Engineer: The target is the Activator of Hsp90 ATPase homologue 1/2-like C-terminal domain-containing protein.

Target sequence: MTTPNGGGPSTQVTVGIDAPQEEVYRAFLDPDAVATWLPPEGMDGHVHSFDPRESGEFRISFTYRDPRNDSPGGEGGKTADDTDTHRGRFVALVPHEKIVETIEFETTDQRFAGEMRVTVSLEETDEGTAVTYRCENIPEGIRPEDNEAGNRSSLRNLAELVE

Starting minibinder: DFTDPEIRRRIREAIRRFARVERKFAALREFKRAQGSASPELEYLILRQIRRLFKIVAYLFRLAGDDPEAQRIAREYLRRALANLREYLRDQ

Folding the sequences together gives this model.
């Protein structure tokens, strides 16, 4: 059984990063860092706005370098042929420990409609920081396994930037 | 914007990370030279350091925006990353 608008699946990825918890946390709230680490392989990131405080909003675009070769299935972006644009809001910011945000795609395609909830949890470990990235209410146009793989790829990019 | 203390702090942090990665890259290349060959796993680790150098450079350019001094710094580190890549390619 599914519910309309918002009954989508969820994913969760945990990655260990060999960096201090505070530095990892700051990289989630630094628009220049986010533009560098968040885009999936084959895409460039552009931050249009980014207000890293509770209730602050953000708007970010990912642009495929070659939408026929770089996008899944060769279909192009969710916003335009070469672009996925999303906007969102910071729901909760717990310094160094947790970030909760909501995200939606700028699209007229109902397959990508709806508001995702993203919860990032950080825990100190002997080797650095464990980062858990949880997405809920994933739009029907996105396969959960593709979302999970993209999230893992982004977190590996984060590790490469901050380690 | 180089006049922003937070941007300067982030640039300094990125530079420290670059130096760490550069040192690891050099150490892995020396290990390869001492062995006379490299397994696929060792080659992957070496190439990973190159990717990390260029990722840090990309971040430096984003921090720099249009600020000339920050741009100059980012270009300096780009030249260093390219030099490291050229050394690696020459060893092949």
């Amino acid at each position: 059984m599914t519910t309309p608008n918002g009954g989508g699946p969820s994913t969760q990825v945990t990655v260990g990063i060999d960096a201090p918890q505070e530095e990892v946390y700051r990289a989630f709230l630094d628009p220049d860092a986010v533009a560098t680490w968040l885009p999936p392989e084959g895409m460039d990131g552009h931050v249009h706005s980014f207000d890293p405080r509770e209730s602050g909003e953000f708007r970010i675009s990912f642009t495929y370098r070659d939408p026929r070769n770089d996008s899944p299935g060769g279909e192009g972006g969710k916003t335009a042929d070469d672009t996925d644009t999303h906007r969102g809001r910071f729901v909760a910011l717990v310094p160094h420990e947790k970030i909760v945000e909501t995200i939606e795609f700028e699209t007229t395609d109902q397959r990508f409609a709806g508001e995702m909830r993203v919860t990032v949890s950080l825990e100190e470990t002997d080797e650095g920081t464990a980062v858990t990235y949880r997405c809920e209410n994933i739009p029907e146009g996105i396969r959960p396994e593709d979302n999970e793989a993209g999230n893992r790829s982004s977190l590996r990019n984060l590790a490469e930037l901050v380690e | 914007d180089f006049t922003d203390p937070e941007i300067r702090r982030r640039i300094r942090e990125a530079i420290r990370r670059f130096a760490r990665v550069e040192r690891k890259f050099a150490a892995l290349r020396e290990f390869k030279r001492a062995q006379g060959s490299a397994s696929p796993e060792l080659e992957y680790l070496i190439l990973r350091q190159i990717r990390r150098l260029f990722k840090i450079v990309a971040y430096l350019f984003r921090l720099a925006g249009d600020d000339p001094e920050a741009q100059r710094i980012a270009r300096e580190y780009l030249r260093r990353a390219l030099a490291n890549l050229r050394e690696y390619l020459r060893d092949q």

Analyst: Every structure and binding effect we discuss is computed, not measured.

Engineer: The first trial is R20→K/R62→Y. Binder R20, on helix 1, hydrogen-bonds to the backbone of target E163. Binder R62, on helix 2, lies against target D32, A35 and T36, and hydrogen-bonds to T36 and the backbones of A35 and G45. What happens?

Analyst: Predicted binding is greatly reduced, and the variant has no reliable placement on the target. Tyrosine probably cannot reproduce arginine's hydrogen bonds, but either mutation could be responsible.

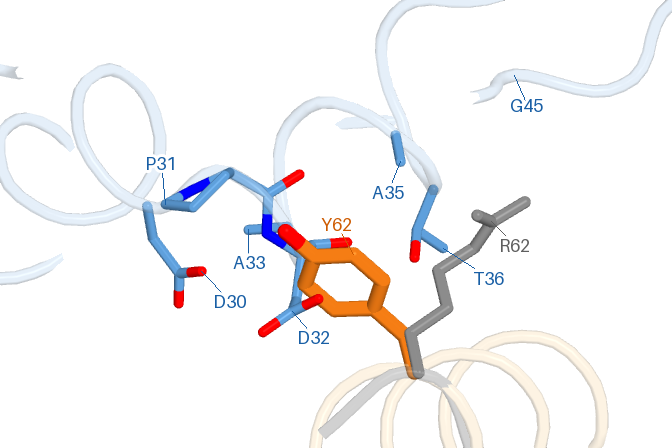
R62→Y laid onto the earlier design's pose, with the old side chain gray, the new one orange and target residues, including D32, A35, T36 and G45, blue. The close-ups each come from a single predicted structure, whose polar contacts are dashed; the text counts only contacts that most of the models share.

Engineer: What about R10→W/L45→E? Binder R10 forms a salt bridge with target D30, while L45, on helix 2, makes no lasting target contact.

Analyst: The modelled interaction gets much weaker, with no dependable pose. Tryptophan cannot keep the salt bridge, and glutamate adds negative charge to a binder facing an acidic site. Both may contribute.

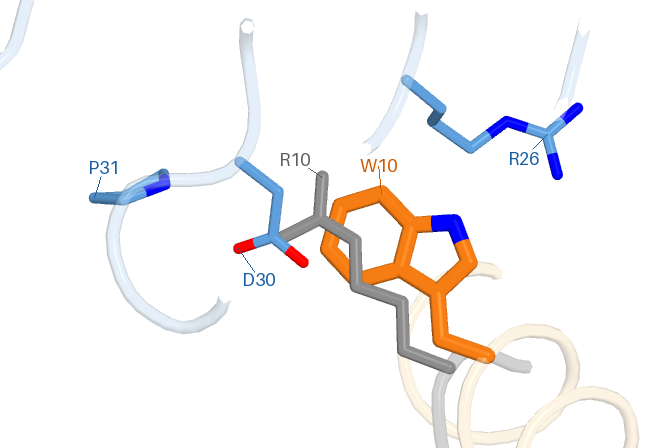
R10→W beside target R26, D30 and P31.

Engineer: And R62→K alone, at the arginine bonded to target A35, T36 and G45?

Analyst: It is predicted to impair binding severely, leaving the binding mode uncertain. Positive charge alone seems insufficient. Arginine's flat guanidinium group can reach several hydrogen-bond acceptors, a span that lysine's single amine probably cannot cover.

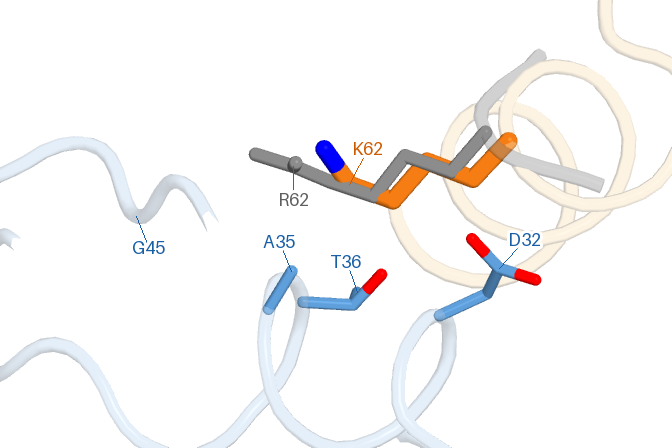
R62→K among target D32, A35, T36 and G45.

Engineer: Next is K55→Q, on helix 2. The lysine rests against target N157, E160 and L161 and makes a salt bridge with E160.

Analyst: This is predicted to be very harmful, and no convincing complex emerges. Glutamine is polar but neutral, so losing the charge pair is a likely cause. The starting design remains the current lead.

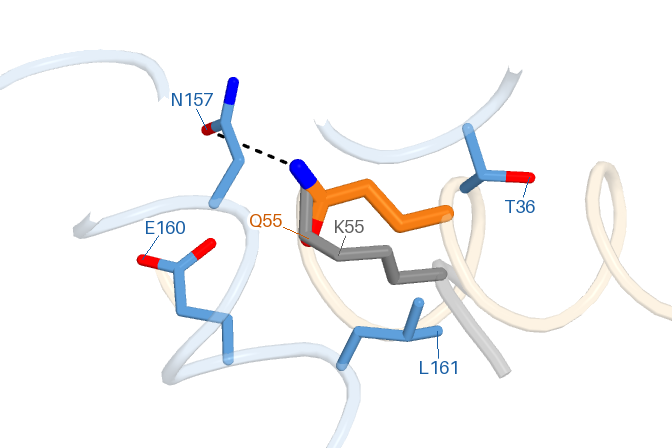
K55→Q near target T36, N157, E160 and L161.

Engineer: How does R10→K fare, where helix 1 touches target D30 and pairs with its charge?

Analyst: Predicted binding is improved, and this becomes the current lead. K10 keeps both the contact and the salt bridge. Elsewhere, binder R62 stops packing against target T36 but still hydrogen-bonds to it. Lysine appears sufficient for a simple charge pair, though the contacts don't explain its advantage.

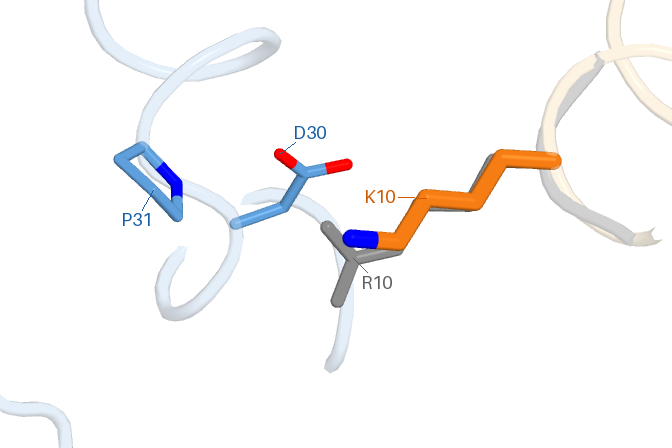
R10→K next to target D30 and P31.

Engineer: With K10 in place, what does R62→E do? The arginine touches target D32 and A35 and hydrogen-bonds to A35, T36 and G45.

Analyst: It is predicted to diminish binding sharply, and the binder cannot be placed with confidence. Glutamate's carboxylate cannot donate those hydrogen bonds, and target D32 may repel it.

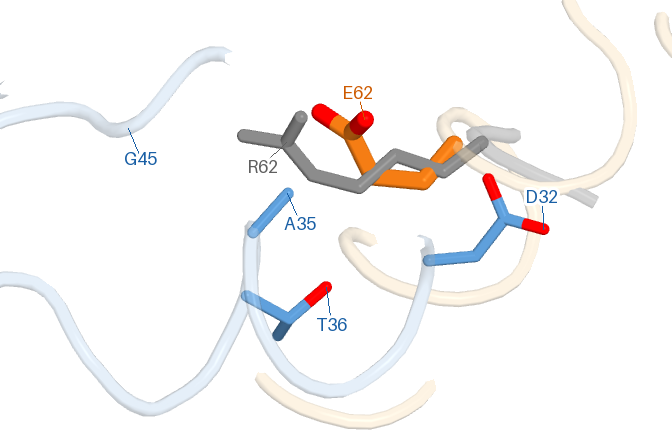
R62→E with target D32, A35, T36 and G45.

Engineer: Consider I56→N, on helix 2. The isoleucine only grazes target L161.

Analyst: The modelled interaction becomes far weaker. N56 brushes target E160 and L161, while binder R17 loses its salt bridge to target E23 and gains a hydrogen bond to the backbone of L161. Asparagine is polar and less suited to helices, so it may disturb the packing that positions the binder's interface residues.

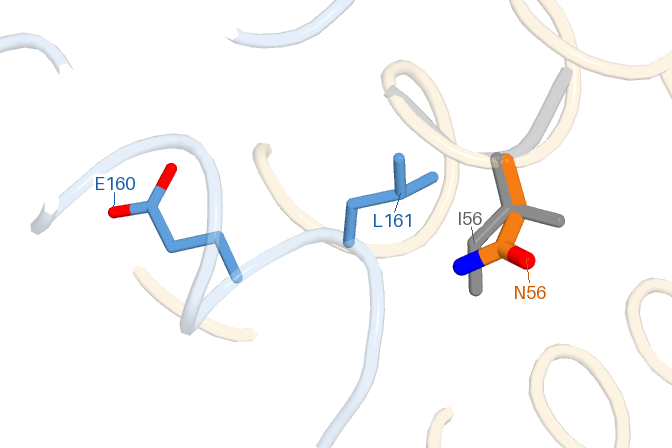
I56→N near target E160 and L161.

Engineer: What of Q35→E? This helix 1 glutamine has no persistent contact with the target.

Analyst: It is predicted to boost binding, so E35 joins K10 in the current lead. The glutamate makes no steady contact either, but binder R51 gains a salt bridge with target E41. Any benefit is probably indirect.

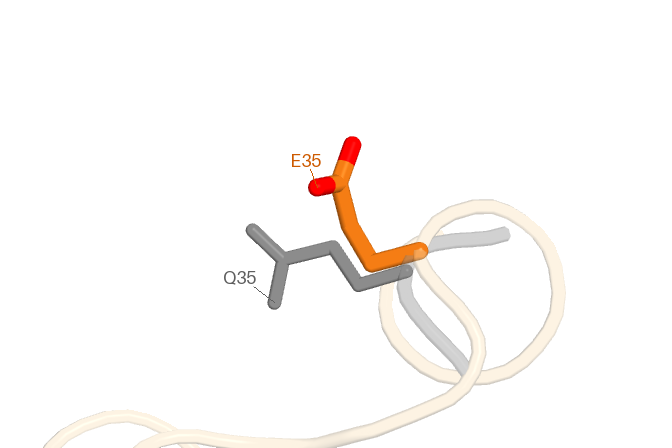
Q35→E, with no target residue close enough to draw.

Engineer: Now R9→H/L63→M. Binder R9, on helix 1, sits near the like charge of target R26, and L63, on helix 2, leans on target D32.

Analyst: Predicted binding is reduced by a wide margin, with no trustworthy pose. Histidine might be expected to ease repulsion, but it also lowers the binder's positive charge, and flexible methionine may fit less well than leucine. Their effects can't be separated here.

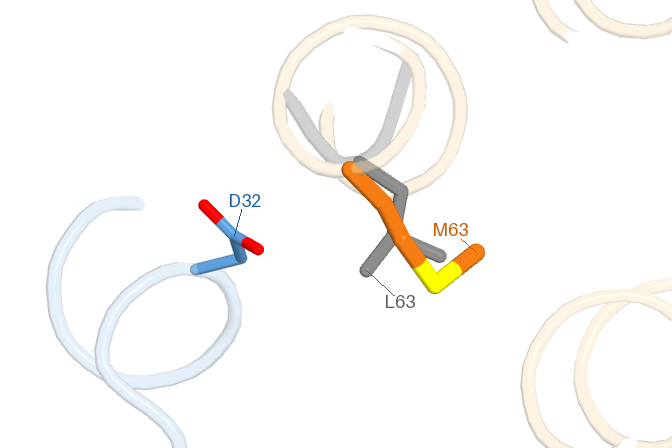
L63→M beside target D32.

Engineer: What happens with R62→M, replacing the arginine that bonds to target A35, T36 and G45?

Analyst: The mutation is predicted to be highly harmful, and the complex is left poorly defined. Methionine offers a long side chain without charge or hydrogen-bond donors, which suggests that packing alone is not enough here.

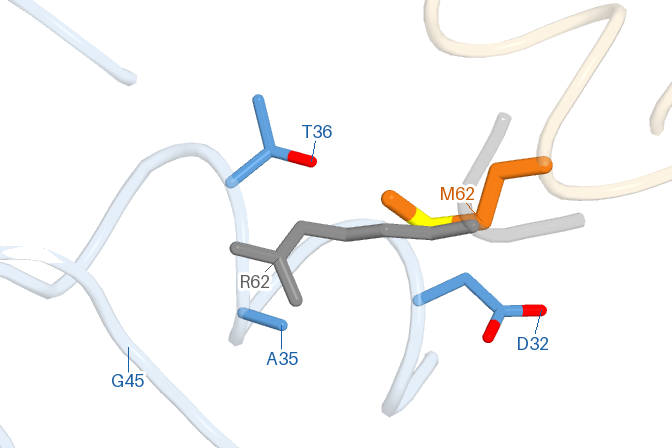
R62→M among target D32, A35, T36 and G45.

Engineer: And R62→H, starting from those same contacts?

Analyst: The modelled interaction gets much weaker, again without a reliable placement. Histidine can donate a hydrogen bond, but it is shorter and mostly neutral, so it probably cannot bridge the same partners.

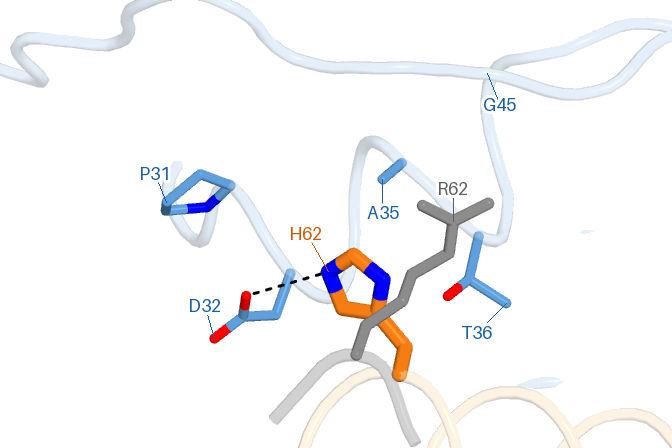
R62→H near target P31, D32, A35, T36 and G45.

Engineer: Take K55→T. In the current lead, the lysine lies along target N157, E160 and L161, with a hydrogen bond to N157 and a salt bridge to E160.

Analyst: Predicted binding is reduced. T55 keeps only the contact with target L161. As with glutamine, the missing charge is a likely cause, and threonine also lacks lysine's reach.

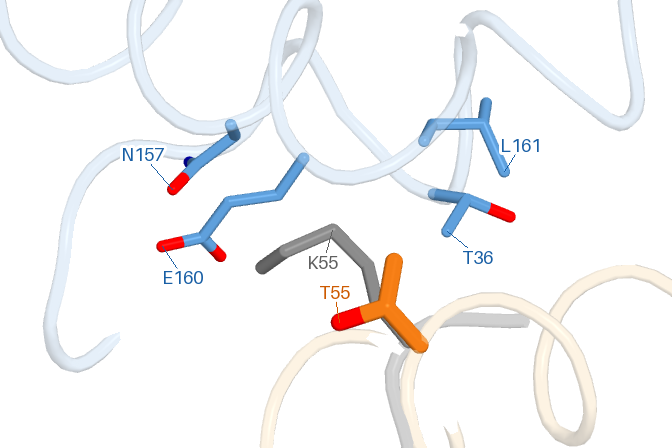
K55→T with target T36, N157, E160 and L161.

Engineer: How about K55→T/L63→H, changing both that lysine and the leucine against target D32?

Analyst: Together they are predicted to impair binding severely, and no clear binding mode remains. The loss is larger than with K55→T alone, so histidine at 63 appears to add a cost, at least alongside T55.

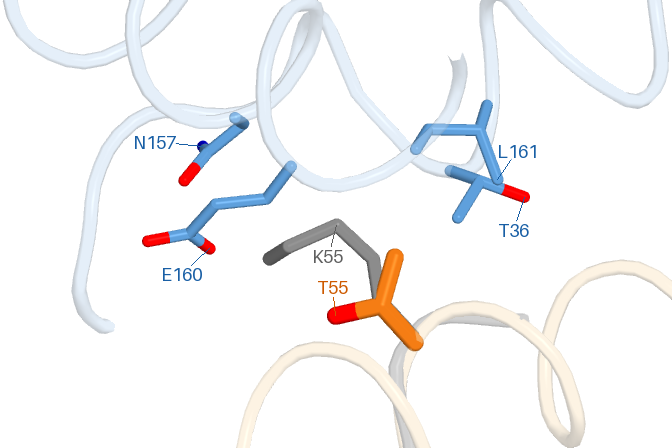
K55→T laid onto the earlier design's pose, near target T36, N157, E160 and L161.

Engineer: Next comes K10→T/R17→V, both on helix 1. K10 pairs with target D30, while R17 forms a salt bridge with target E23 and touches V162.

Analyst: This trial is predicted to diminish binding greatly, with no credible pose. Two salt-bridging residues give way to short, neutral, beta-branched ones that also suit helices less well. Either could account for the loss.

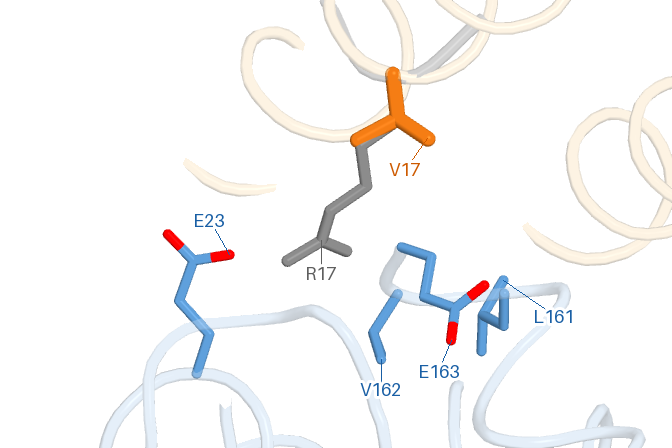
R17→V laid onto the earlier design's pose, near target E23, L161, V162 and E163.

Engineer: What about F2→L/F31→Q? Binder F2 is in a loop and F31 is on helix 1, and neither stays in contact with the target.

Analyst: The modelled interaction gets stronger, and both mutations enter the current lead. Neither new residue makes a steady target contact. Binder R52 gains a hydrogen bond to the backbone of target E160, while binder R51 loses its salt bridge with target E41. That exchange doesn't clearly explain the gain, and neither mutation can be credited alone.

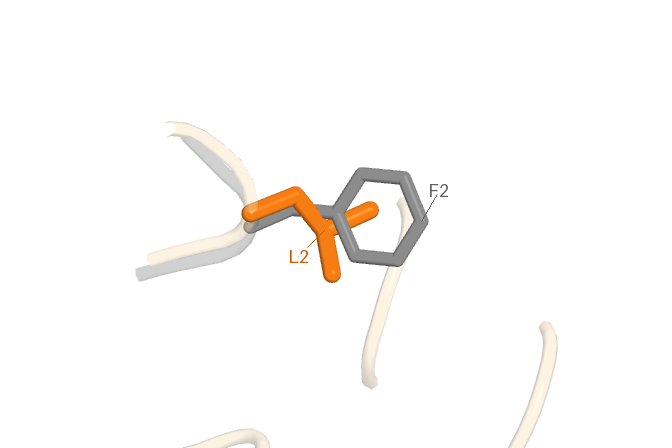
F2→L, with no target residue near enough to show.

Engineer: And R20→E/L63→Y? R20 hydrogen-bonds to the backbone of target E163, and L63 sits against target D32.

Analyst: The pair is predicted to be very harmful, leaving the binder's position unresolved. Glutamate puts a negative charge near the target's acidic E163, and tyrosine may be too bulky beside D32, though neither effect is isolated.

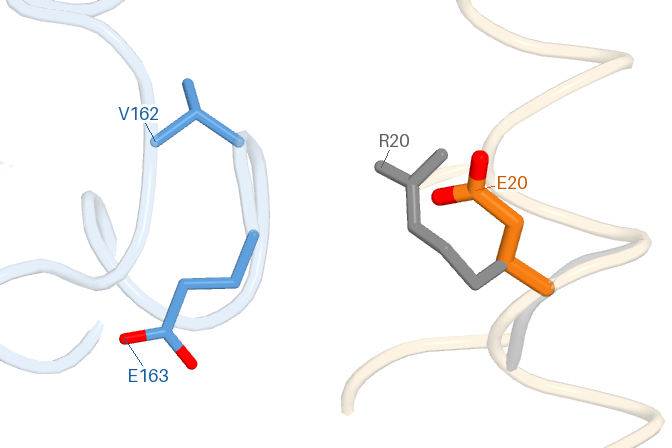
R20→E laid onto the earlier design's pose, beside target V162 and E163.

Engineer: What does R52→H/K55→Y do? R52, on helix 2, touches target E160 and E163 and hydrogen-bonds to both backbones. K55 engages target N157, E160 and L161.

Analyst: Predicted binding is sharply reduced, and no dependable complex forms. Two long, positive side chains become largely neutral rings, which probably dismantles the polar network around target E160.

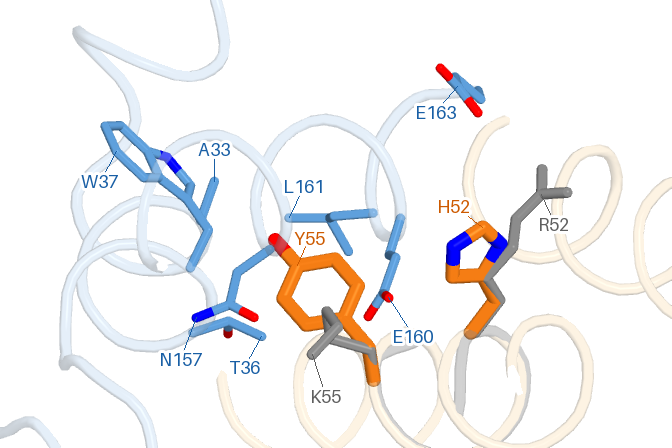
R52→H/K55→Y near target residues including N157, E160, L161 and E163.

Engineer: Which design is best overall?

Analyst: The one carrying F2→L/R10→K/F31→Q/Q35→E. Its predicted binding is much improved over the start, and its interface is modelled with confidence.

Final sequence: DLTDPEIRRKIREAIRRFARVERKFAALREQKRAEGSASPELEYLILRQIRRLFKIVAYLFRLAGDDPEAQRIAREYLRRALANLREYLRDQ

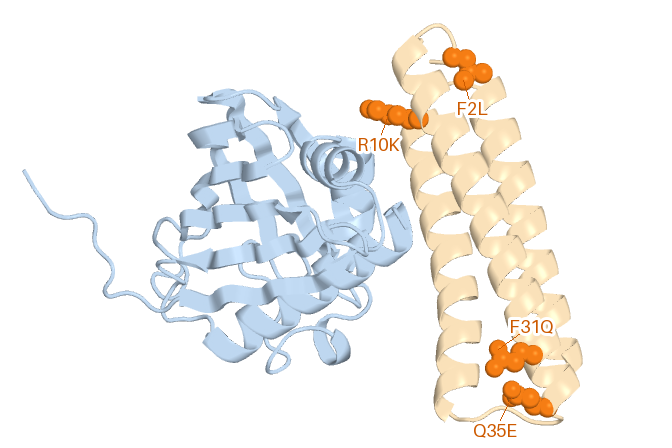
The whole final complex, with the target pale blue, the binder pale orange and the side chains that differ from the start as orange spheres.

Engineer: So what does this target want from a binder?

Analyst: The predictions favor long, positive side chains on two helices facing a largely acidic surface. The clearest case is arginine at binder position 62, hydrogen-bonding to target A35, T36 and G45, where even lysine is no substitute. Position 55 favors lysine, reaching target N157, E160 and L161, and position 56 favors hydrophobic isoleucine over asparagine despite little direct contact. At position 10, opposite target D30, lysine is preferred to arginine.

Binder R17 pairs with target E23, while binder R20 and R52 engage the target backbone around E160 and E163. These and binder L63 look worth keeping, though they change only in paired mutations. Binder E13, R48 and R51 form salt bridges with target R26, E163 and E160 respectively, and binder Y59 hydrogen-bonds to target D30, but no trial varies them.

The predictions argue against shortening, neutralizing or reversing the charge of the positive contact residues, or swapping them for rings. They favor preserving that network while exploring conservative changes at simple salt bridges and mutations away from the interface.